Biochemist: What surface does the antibody cover? The target is a DUF3892 domain-containing protein from Nannocystis, possibly just one domain of it.

Target: MIEKLPPGTFDRMSLYYITHATTESGAVTKLKASQDVRTALGQVMTKADMIRLLEHGHHGAETWHAGKSAPVRVIDGRYLRSDANDTRADNLGDLPPV

Starting Fv: VH: EVQLQQSGPELVQPGASVKISCKTSGYTFTDRAMHWVKQSHGKSLEWIGGIDPYFDTISYKQSFKDKATLTVDKSSSTAYMELNSLTSEDSAVYYCATGRFQYWGQGTLVTVSA VL: DILLTQSPAILSVSPGERVSFSCRASQSVRSYLHWFQQRINGSPRLLIEYASSLASGIPSRFSGSGSGTDFTLTINSVESEDIADYYCQQWFGNPYTFGSGTKLEIK

Computed backbone of the complex, before any changes:
Amino acid sequence: MIEKLPPGTFDRMSLYYITHATTESGAVTKLKASQDVRTALGQVMTKADMIRLLEHGHHGAETWHAGKSAPVRVIDGRYLRSDANDTRADNLGDLPPV
Amino acid sequence: EVQLQQSGPELVQPGASVKISCKTSGYTFTDRAMHWVKQSHGKSLEWIGGIDPYFDTISYKQSFKDKATLTVDKSSSTAYMELNSLTSEDSAVYYCATGRFQYWGQGTLVTVSA
Amino acid sequence: DILLTQSPAILSVSPGERVSFSCRASQSVRSYLHWFQQRINGSPRLLIEYASSLASGIPSRFSGSGSGTDFTLTINSVESEDIADYYCQQWFGNPYTFGSGTKLEIK
């Protein structure tokens, strides 16, 4: 069973780092995210869980790989992208699989 | 088809309170936070605060912490903002807006008369 | 509070011209900056989210660029319906803040 991330707050932006993503047929099916890439174990969640979290409007997400990050956007309420491209498909770059 | 319908304009006396409603439709109410924004005549927009009906979290800009109270009624998919102890400086248009500011209400004019 | 400074206060252009709006933040907001249009007597309308992502239903003549502290909204060929006030807004820091706005007029 996939655990959900803790709820964020409005007191500061809740920023999540996506460190791993599994794709199947070009679509992200699950990912691993953490609020602190330095301390530990991220939570595994579905793409839909991450989209729902981001749609609340006071959470942000960025990819994290090899010390580099890029902001992640929700496209058309259904896709996650870390590039400046509005294509209706997922693209989180070259993250290792979950 | 997402709609945020705000309650009508208010003309009130100094010292009174007003409660503005923001009724939502076209989305699942608990899937998005709700923000409130003030726009005084001829001035820019000012964020008052926000409420998340799923996480039950509320945040206020510090200057509004003693002025505004945000609540929700999940059963009616409605958000509320109450403004207390009104003065002429509270005269403004007040907006509700969804979590990423994608959808806005039509605004509620509050006029505080002498 | 993160201050957003918009310049100029008023832009006056002819139809078909390219126009750019400037927004400068007092500290980095990374890419967590939105642009809004507000027509007279209207509600704000989201144009650009995440500094450069065109919001749903917004014409492609609008674009956004920048990150960190310097941001630009561009209309590549102004139409008469674009007469409005334009605001930037950051949501990186609490409280969220808006710029002072730029009024677009058509000559």
């Amino acid at each position: 069973m996939i655990e959900k991330l803790p709820p964020g707050t409005f007191d500061r932006m809740s920023l999540y780092y996506i460190t791993h993503a599994t794709t199947e047929s070009g679509a992200v099916t699950k990912l691993k995210a953490s609020q602190d890439v330095r301390t530990a174990l991220g939570q595994v969640m579905t793409k839909a869980d991450m989209i729902r979290l981001l749609e609340h409007g006071h959470h942000g997400a960025e990819t994290w790989h090899a010390g580099k990050s890029a902001p992640v956007r929700v496209i058309d309420g259904r896709y996650l992208r870390s590039d400046a491209n509005d294509t209706r498909a997922d693209n989180l770059g070259d993250l290792p699989p979950v | 088809e997402v709609q945020l319908q705000q309650s009508g304009p208010e003309l009130v006396q100094p010292g009174a309170s007003v409660k503005i409603s923001c009724k939502t439709s076209g989305y699942t109410f608990t899937d998005r936070a709700m923000h409130w924004v003030k726009q005084s005549h001829g001035k820019s927009l000012e964020w008052i605060g926000g409420i998340d009906p799923y996480f039950d979290t509320i945040s206020y800009k510090q200057s509004f912490k003693d002025k505004a109270t945000l609540t929700v009624d999940k059963s009616s998919s409605t958000a509320y903002m109450e403004l207390n102890s009104l003065t002429s400086e509270d005269s403004a248009v007040y907006y509700c807006a969804t979590g990423r500011f994608q959808y806005w209400g039509q605004g509620t004019l509050v006029t505080v008369s002498a | 509070d993160i201050l957003l400074t918009q310049s100029p206060a008023i832009l006056s252009v002819s139809p078909g011209e390219r126009v750019s709006f400037s927004c400068r933040a007092s500290q980095s907001v990374r890419s967590y900056l939105h642009w809004f249009q507000q027509r007279i007597n209207g509600s704000p309308r989201l144009l650009i989210e995440y500094a450069s992502s065109l919001a749903s239903g917004i014409p492609s003549r609008f674009s956004g660029s920048g990150s960190g502290t310097d941001f630009t909204l561009t209309i590549n060929s102004v139409e008469s319906e674009d007469i409005a006030d334009y605001y930037c807004q950051q949501w990186f820091g609490n409280p969220y803040t808006f710029g002072s706005g730029t009024k677009l007029e058509i000559k």

Structural biologist: VH covers a helix end, the histidine-rich turn after it and an N-terminal loop, while VL lies across neighbouring strands. All structures and binding effects here are calculated, with none measured. Numbering is sequential along each chain; binder residues carry VH or VL, and the rest are the target's.

Biochemist: With the starting design as the reference, what do VL S31G and Y32K do in CDR-L1?

Structural biologist: They are predicted to weaken binding greatly. VL Ser31 packs against Pro71, and VL Tyr32 rests on Met13 while hydrogen-bonding to Glu62. The candidate has no reliable pose, and neither substitution can be blamed separately.

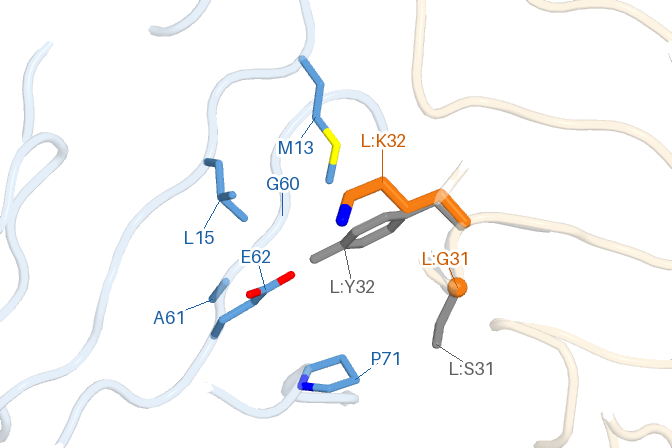
VL S31G and Y32K are overlaid on the earlier pose near target Met13, Glu62 and Pro71, with old side chains gray, new ones orange and target residues blue. Here and below, any dashes link polar atoms that lie close in one sampled model; some don't hold up in repeat predictions, and the text doesn't count them.

Biochemist: And VL Y32A alone?

Structural biologist: Predicted binding is sharply reduced, with no dependable pose. Tyrosine probably suits this spot by offering both a ring for Met13 and a hydroxyl for Glu62; alanine offers neither.

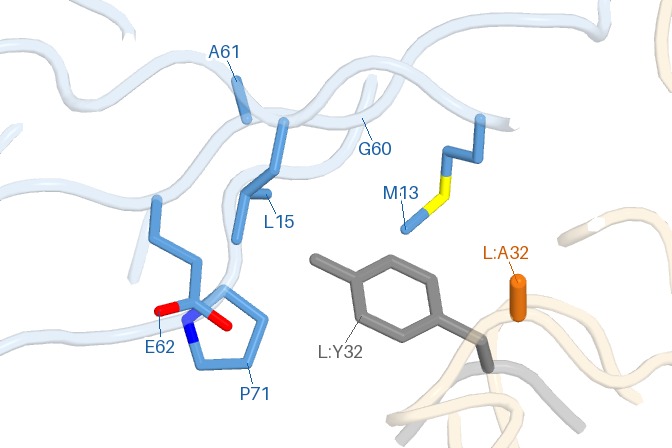
VL Y32A is shown with target Met13 and Glu62.

Biochemist: What about VH D31T in CDR-H1 with VH D52S in CDR-H2?

Structural biologist: That candidate comes out far behind in the prediction. In the reference, VH Asp31 pairs with Arg52, and VH Asp52 hydrogen-bonds to His56 and His58. Both negative charges go at once, and the pose becomes too uncertain to say which matters.

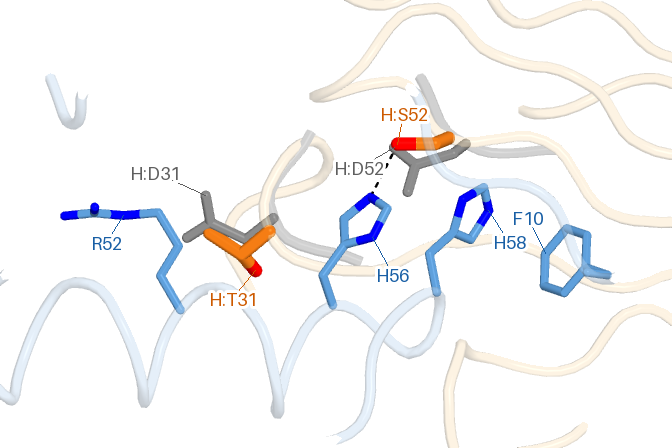
VH D31T and D52S are shown with target Arg52, His56 and His58.

Biochemist: How do VH R100K in CDR-H3 and VL S53W in CDR-L2 fare?

Structural biologist: The pair is predicted to strengthen binding, so both enter the reference. VH Lys100 trades arginine's salt bridge with Glu55 for hydrogen bonds to the Leu54 and His59 backbone. VL Ser53 contacts only Arg73, whereas tryptophan spreads over Pro71, Arg73, Ser82, Asp83 and Ala84. VL Glu49 also gains a salt bridge to Arg73, though VH Asp31 loses its own to Arg52. The broader cover plausibly helps, but the credit cannot be divided.

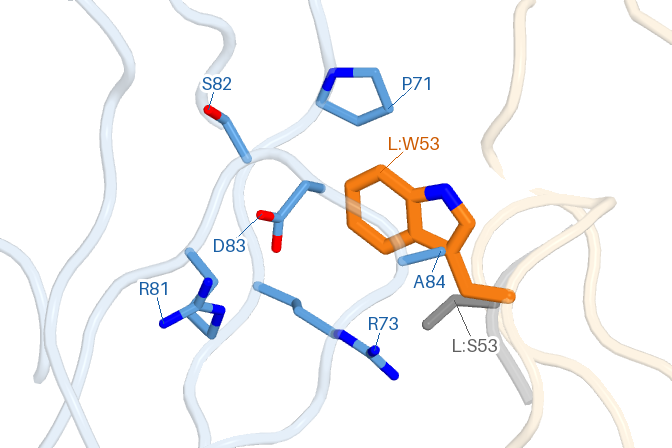
VL S53W is shown near target Pro71, Arg73 and Ser82 to Ala84, with the old binder overlaid on the new pose.

Biochemist: What does VL Y50F do, also in CDR-L2?

Structural biologist: It is predicted to be strongly deleterious on this reference. VL Tyr50 lies against Pro71 and Arg73 and hydrogen-bonds to the Val72 backbone. Phenylalanine lacks the hydroxyl, but without a trustworthy pose the cause stays open.

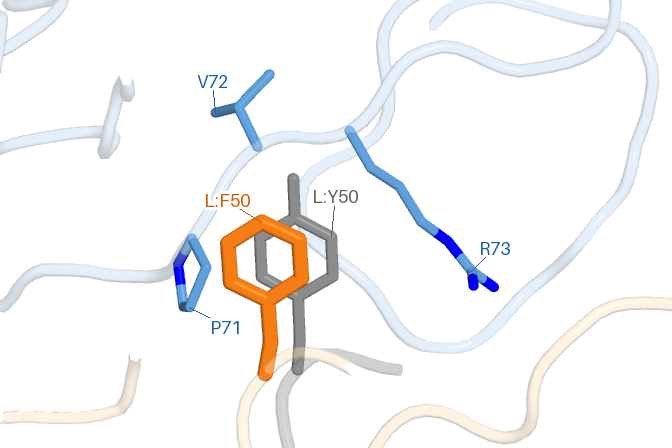
VL Y50F is shown with target Pro71, Val72 and Arg73.

Biochemist: And VL R30L, in CDR-L1?

Structural biologist: Predicted binding is reduced. VL Arg30 touches Leu15, hydrogen-bonds to Tyr17 and forms a salt bridge with Glu62. Leucine keeps no lasting contact and the pose shifts, suggesting that positive charge helps anchor this loop.

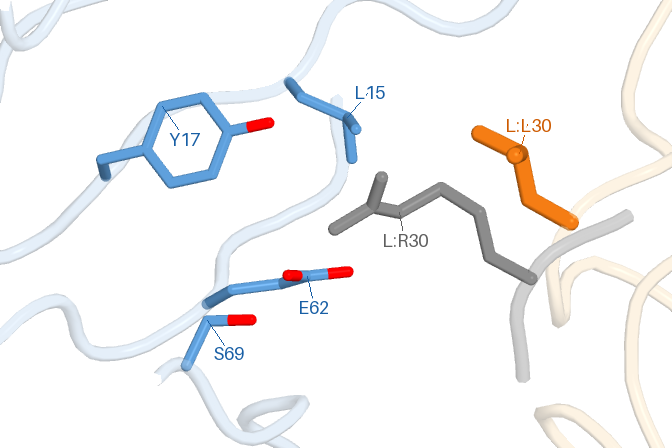
VL R30L is shown with target Leu15, Tyr17 and Glu62.

Biochemist: Suppose VL W53T is combined with VL W91L in CDR-L3?

Structural biologist: The candidate falls far behind in the prediction and cannot be placed reliably. It gives up the ring covering Pro71 to Ala84 and the ring of VL Trp91 on Met13. Smaller side chains probably leave gaps, though either substitution could be responsible.

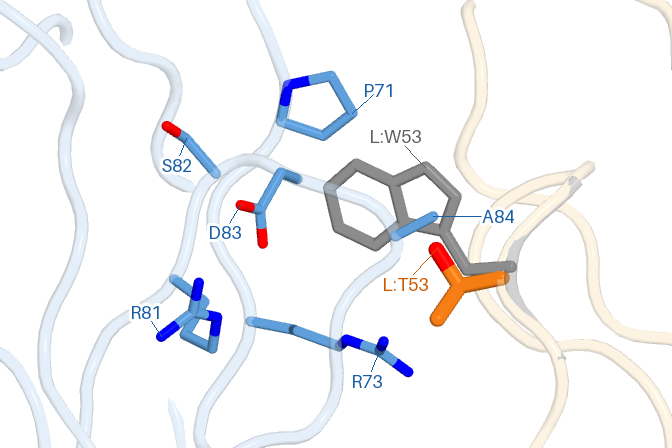
VL W53T is overlaid on the earlier pose near target Pro71, Arg73 and Ala84.

Biochemist: What about VL E49W, in the framework?

Structural biologist: It is predicted to weaken binding. Tryptophan packs against Arg73 but cannot replace glutamate's salt bridge, and the CDR-L3 backbone loses its hydrogen bonds to His58. Charge pairing seems worth more here than bulk.

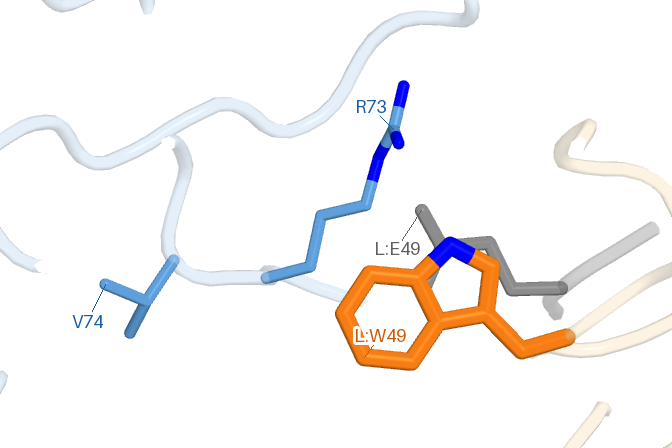
VL E49W is shown with target Arg73 and Val74.

Biochemist: And VH D52H?

Structural biologist: Predicted binding drops steeply. VH Asp52 touches Phe10 and hydrogen-bonds to His56; histidine only leans on His56. The CDR-H1 backbone also loses hydrogen bonds to His56, so the larger ring may crowd this turn.

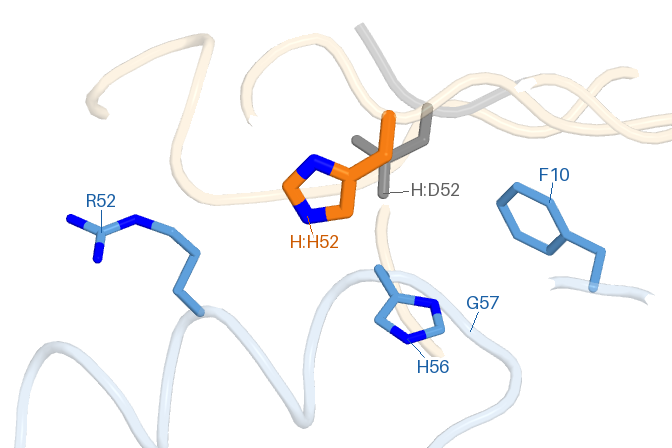
VH D52H is shown with target Phe10, His56 and Gly57.

Biochemist: What happens with VH G50V in CDR-H2 plus VL Y50W?

Structural biologist: Together they are predicted to be highly deleterious. VH Gly50 only grazes Phe10, while VL Tyr50 sits against Pro71 and Arg73. Both positions grow, but no credible pose emerges to show whether either clashes.

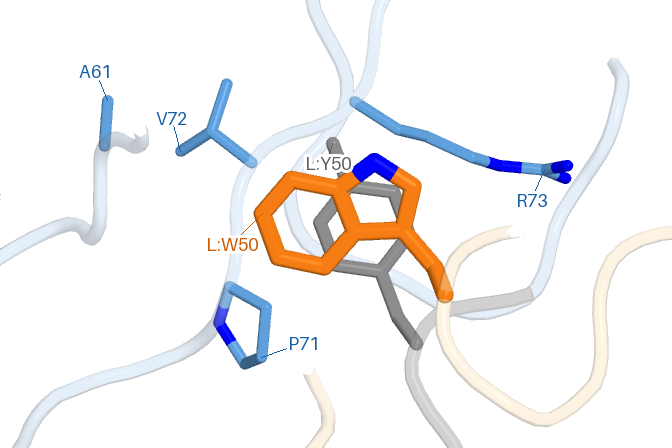
VL Y50W is shown with target Pro71, Val72 and Arg73.

Biochemist: And VH K100Y with VL Y50T?

Structural biologist: Predicted binding is greatly reduced, again without a settled pose. The candidate loses the amine that bonds to the Leu54 and His59 backbone, along with the ring on Pro71. Their effects cannot be separated.

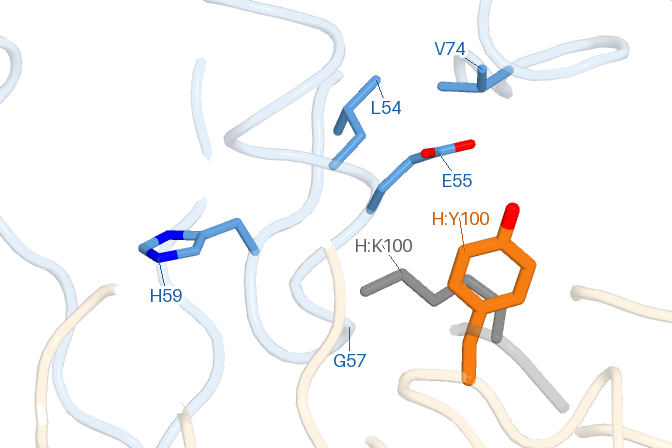
VH K100Y is shown with target Leu54, Glu55 and His59.

Biochemist: How about VH Y54W in CDR-H2 and VL P95G in CDR-L3?

Structural biologist: They come out ahead in the prediction and join the reference. VH Tyr54 lies on Arg52, and tryptophan reaches His56 too. VL Pro95 has no lasting contact, while glycine brushes Phe10, Asp11 and His58. VH Asp31 regains its salt bridge, and VH Trp47 meets Phe10. The wider ring, a more flexible loop or both could explain the gain.

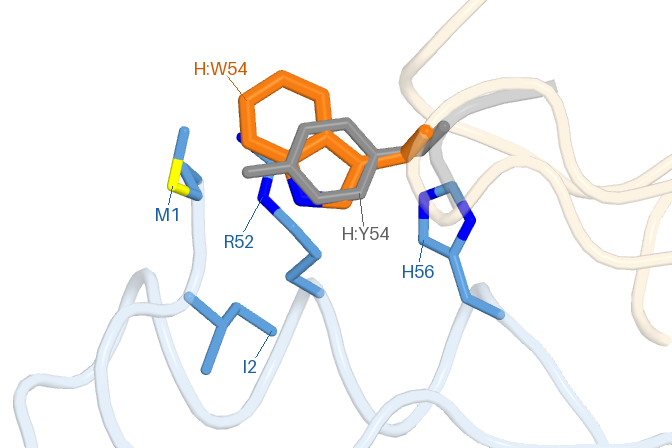
VH Y54W is shown with target Arg52 and His56.

Biochemist: What does VL Y50F do on this reference?

Structural biologist: Here it is predicted to be beneficial, and it is kept. Phenylalanine stays on Pro71 but gives up Arg73 and the Val72 hydrogen bond, so the contacts do not explain the gain. The opposite outcome earlier suggests that background matters and the hydroxyl is not essential.

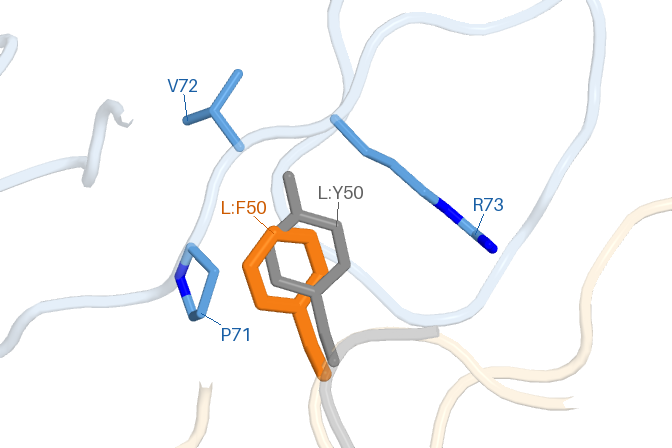
VL Y50F is shown with target Pro71, Val72 and Arg73.

Biochemist: And VH D52E with VH K100R?

Structural biologist: That pair is predicted to weaken binding. Glutamate keeps aspartate's hydrogen bond to the Gly57 backbone but leaves Phe10. Arginine only skims the surface, losing lysine's backbone bonds. Both charges are preserved, so shape probably matters at one or both positions.

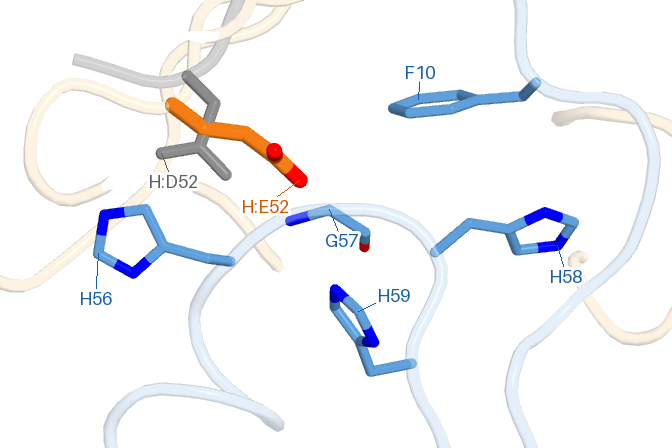
VH D52E is shown with target Phe10, His56 and Gly57.

Biochemist: What about VH R32T, in CDR-H1?

Structural biologist: It comes out behind in the prediction. VH Arg32 lies against Glu55, whereas threonine hydrogen-bonds to that residue's backbone. A long, positive side chain likely suits this acidic neighbour better.

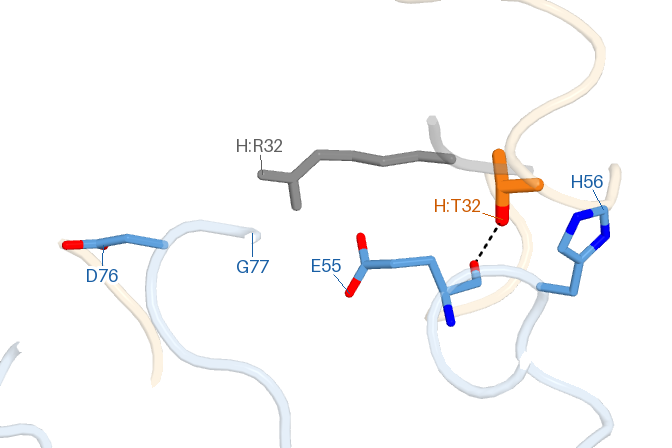
VH R32T is shown with target Glu55 and His56.

Biochemist: And VL W53L?

Structural biologist: Predicted binding is much reduced. Leucine keeps Arg73 and Ala84 but loses Pro71, Ser82 and Asp83. This isolated substitution suggests that the patch needs tryptophan's broad, flat face, beyond simple hydrophobicity.

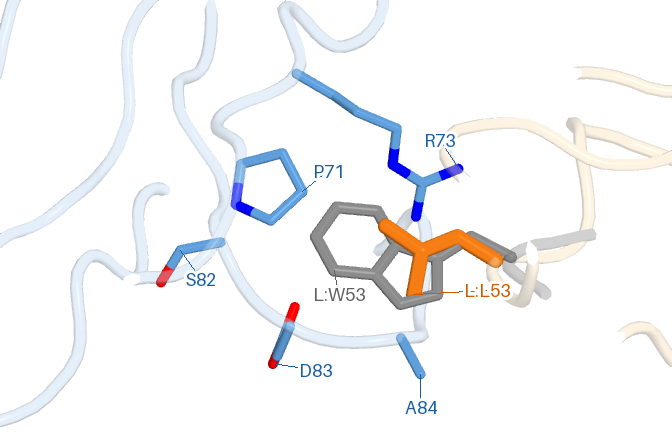
VL W53L is shown with target Pro71, Arg73 and Ser82 to Ala84.

Biochemist: How does VH G50W fare with VH D52S?

Structural biologist: Predicted binding is improved, and both are carried forward. Where glycine hardly reaches Phe10, tryptophan rests on Gly57. Serine hydrogen-bonds to His56 in place of aspartate's bond to Gly57, and VH Pro53 gains contact with His56, although VH Ala33 and VH His35 leave Phe10. The small serine may make room for the ring, but neither substitution is isolated.

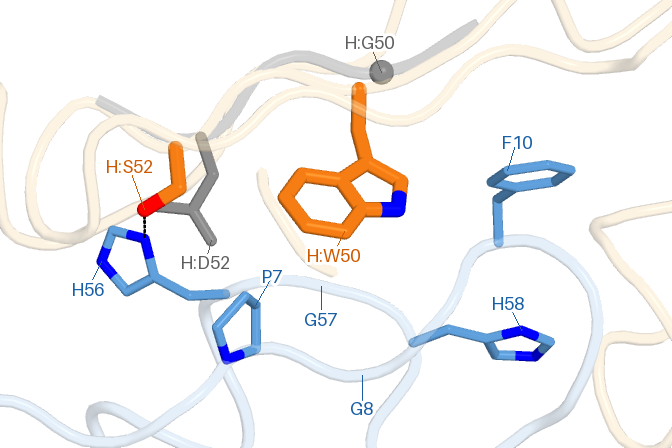
VH G50W and D52S are shown with target Phe10, His56 and Gly57.

Biochemist: And VL R30K?

Structural biologist: It is predicted to be neutral, so the reference keeps arginine. Lysine preserves the salt bridge to Glu62 that leucine cannot make, which points to charge as the requirement.

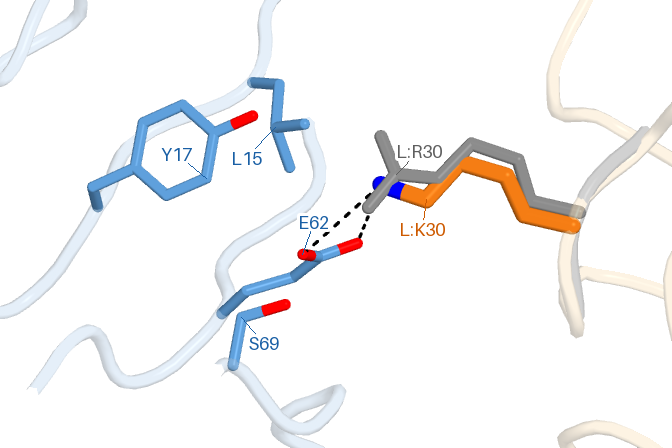
VL R30K is shown with target Leu15, Tyr17 and Glu62.

Biochemist: Which design is best overall?

Structural biologist: The one carrying VH G50W, D52S, Y54W and R100K with VL Y50F, S53W and P95G. It comes out far ahead of the start in the prediction, with a confidently modelled interface.

Final Fv: VH: EVQLQQSGPELVQPGASVKISCKTSGYTFTDRAMHWVKQSHGKSLEWIGWISPWFDTISYKQSFKDKATLTVDKSSSTAYMELNSLTSEDSAVYYCATGKFQYWGQGTLVTVSA VL: DILLTQSPAILSVSPGERVSFSCRASQSVRSYLHWFQQRINGSPRLLIEFASWLASGIPSRFSGSGSGTDFTLTINSVESEDIADYYCQQWFGNGYTFGSGTKLEIK

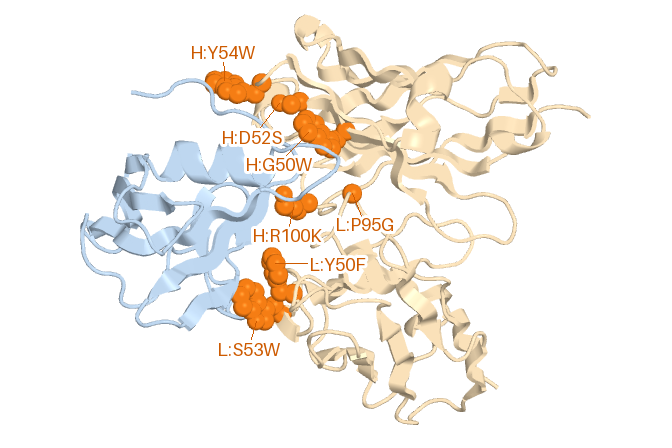
The final complex has the target in pale blue, the binder in pale orange and the changed side chains as orange spheres.

Biochemist: So what does this target want from a binder?

Structural biologist: The predictions favor aromatic cover with matched charges. In VL, that means Trp53 across the patch around target Pro71 and Arg73, Phe50 beside it in this background, and Tyr32 and Trp91 on target Met13. Target Glu62 suits arginine or lysine at VL position 30, and target Arg73 suits VL Glu49.

In VH, they favor Arg32 by target Glu55, plus Lys100 for the nearby backbone, Trp54 on target Arg52, and Trp50 with a small, polar Ser52 at the His56 turn, though these four are favored only in paired substitutions. Avoid shrinking VL Tyr32 or VL Trp53, removing those matched charges, or putting histidine at VH position 52, and judge each substitution in its own background.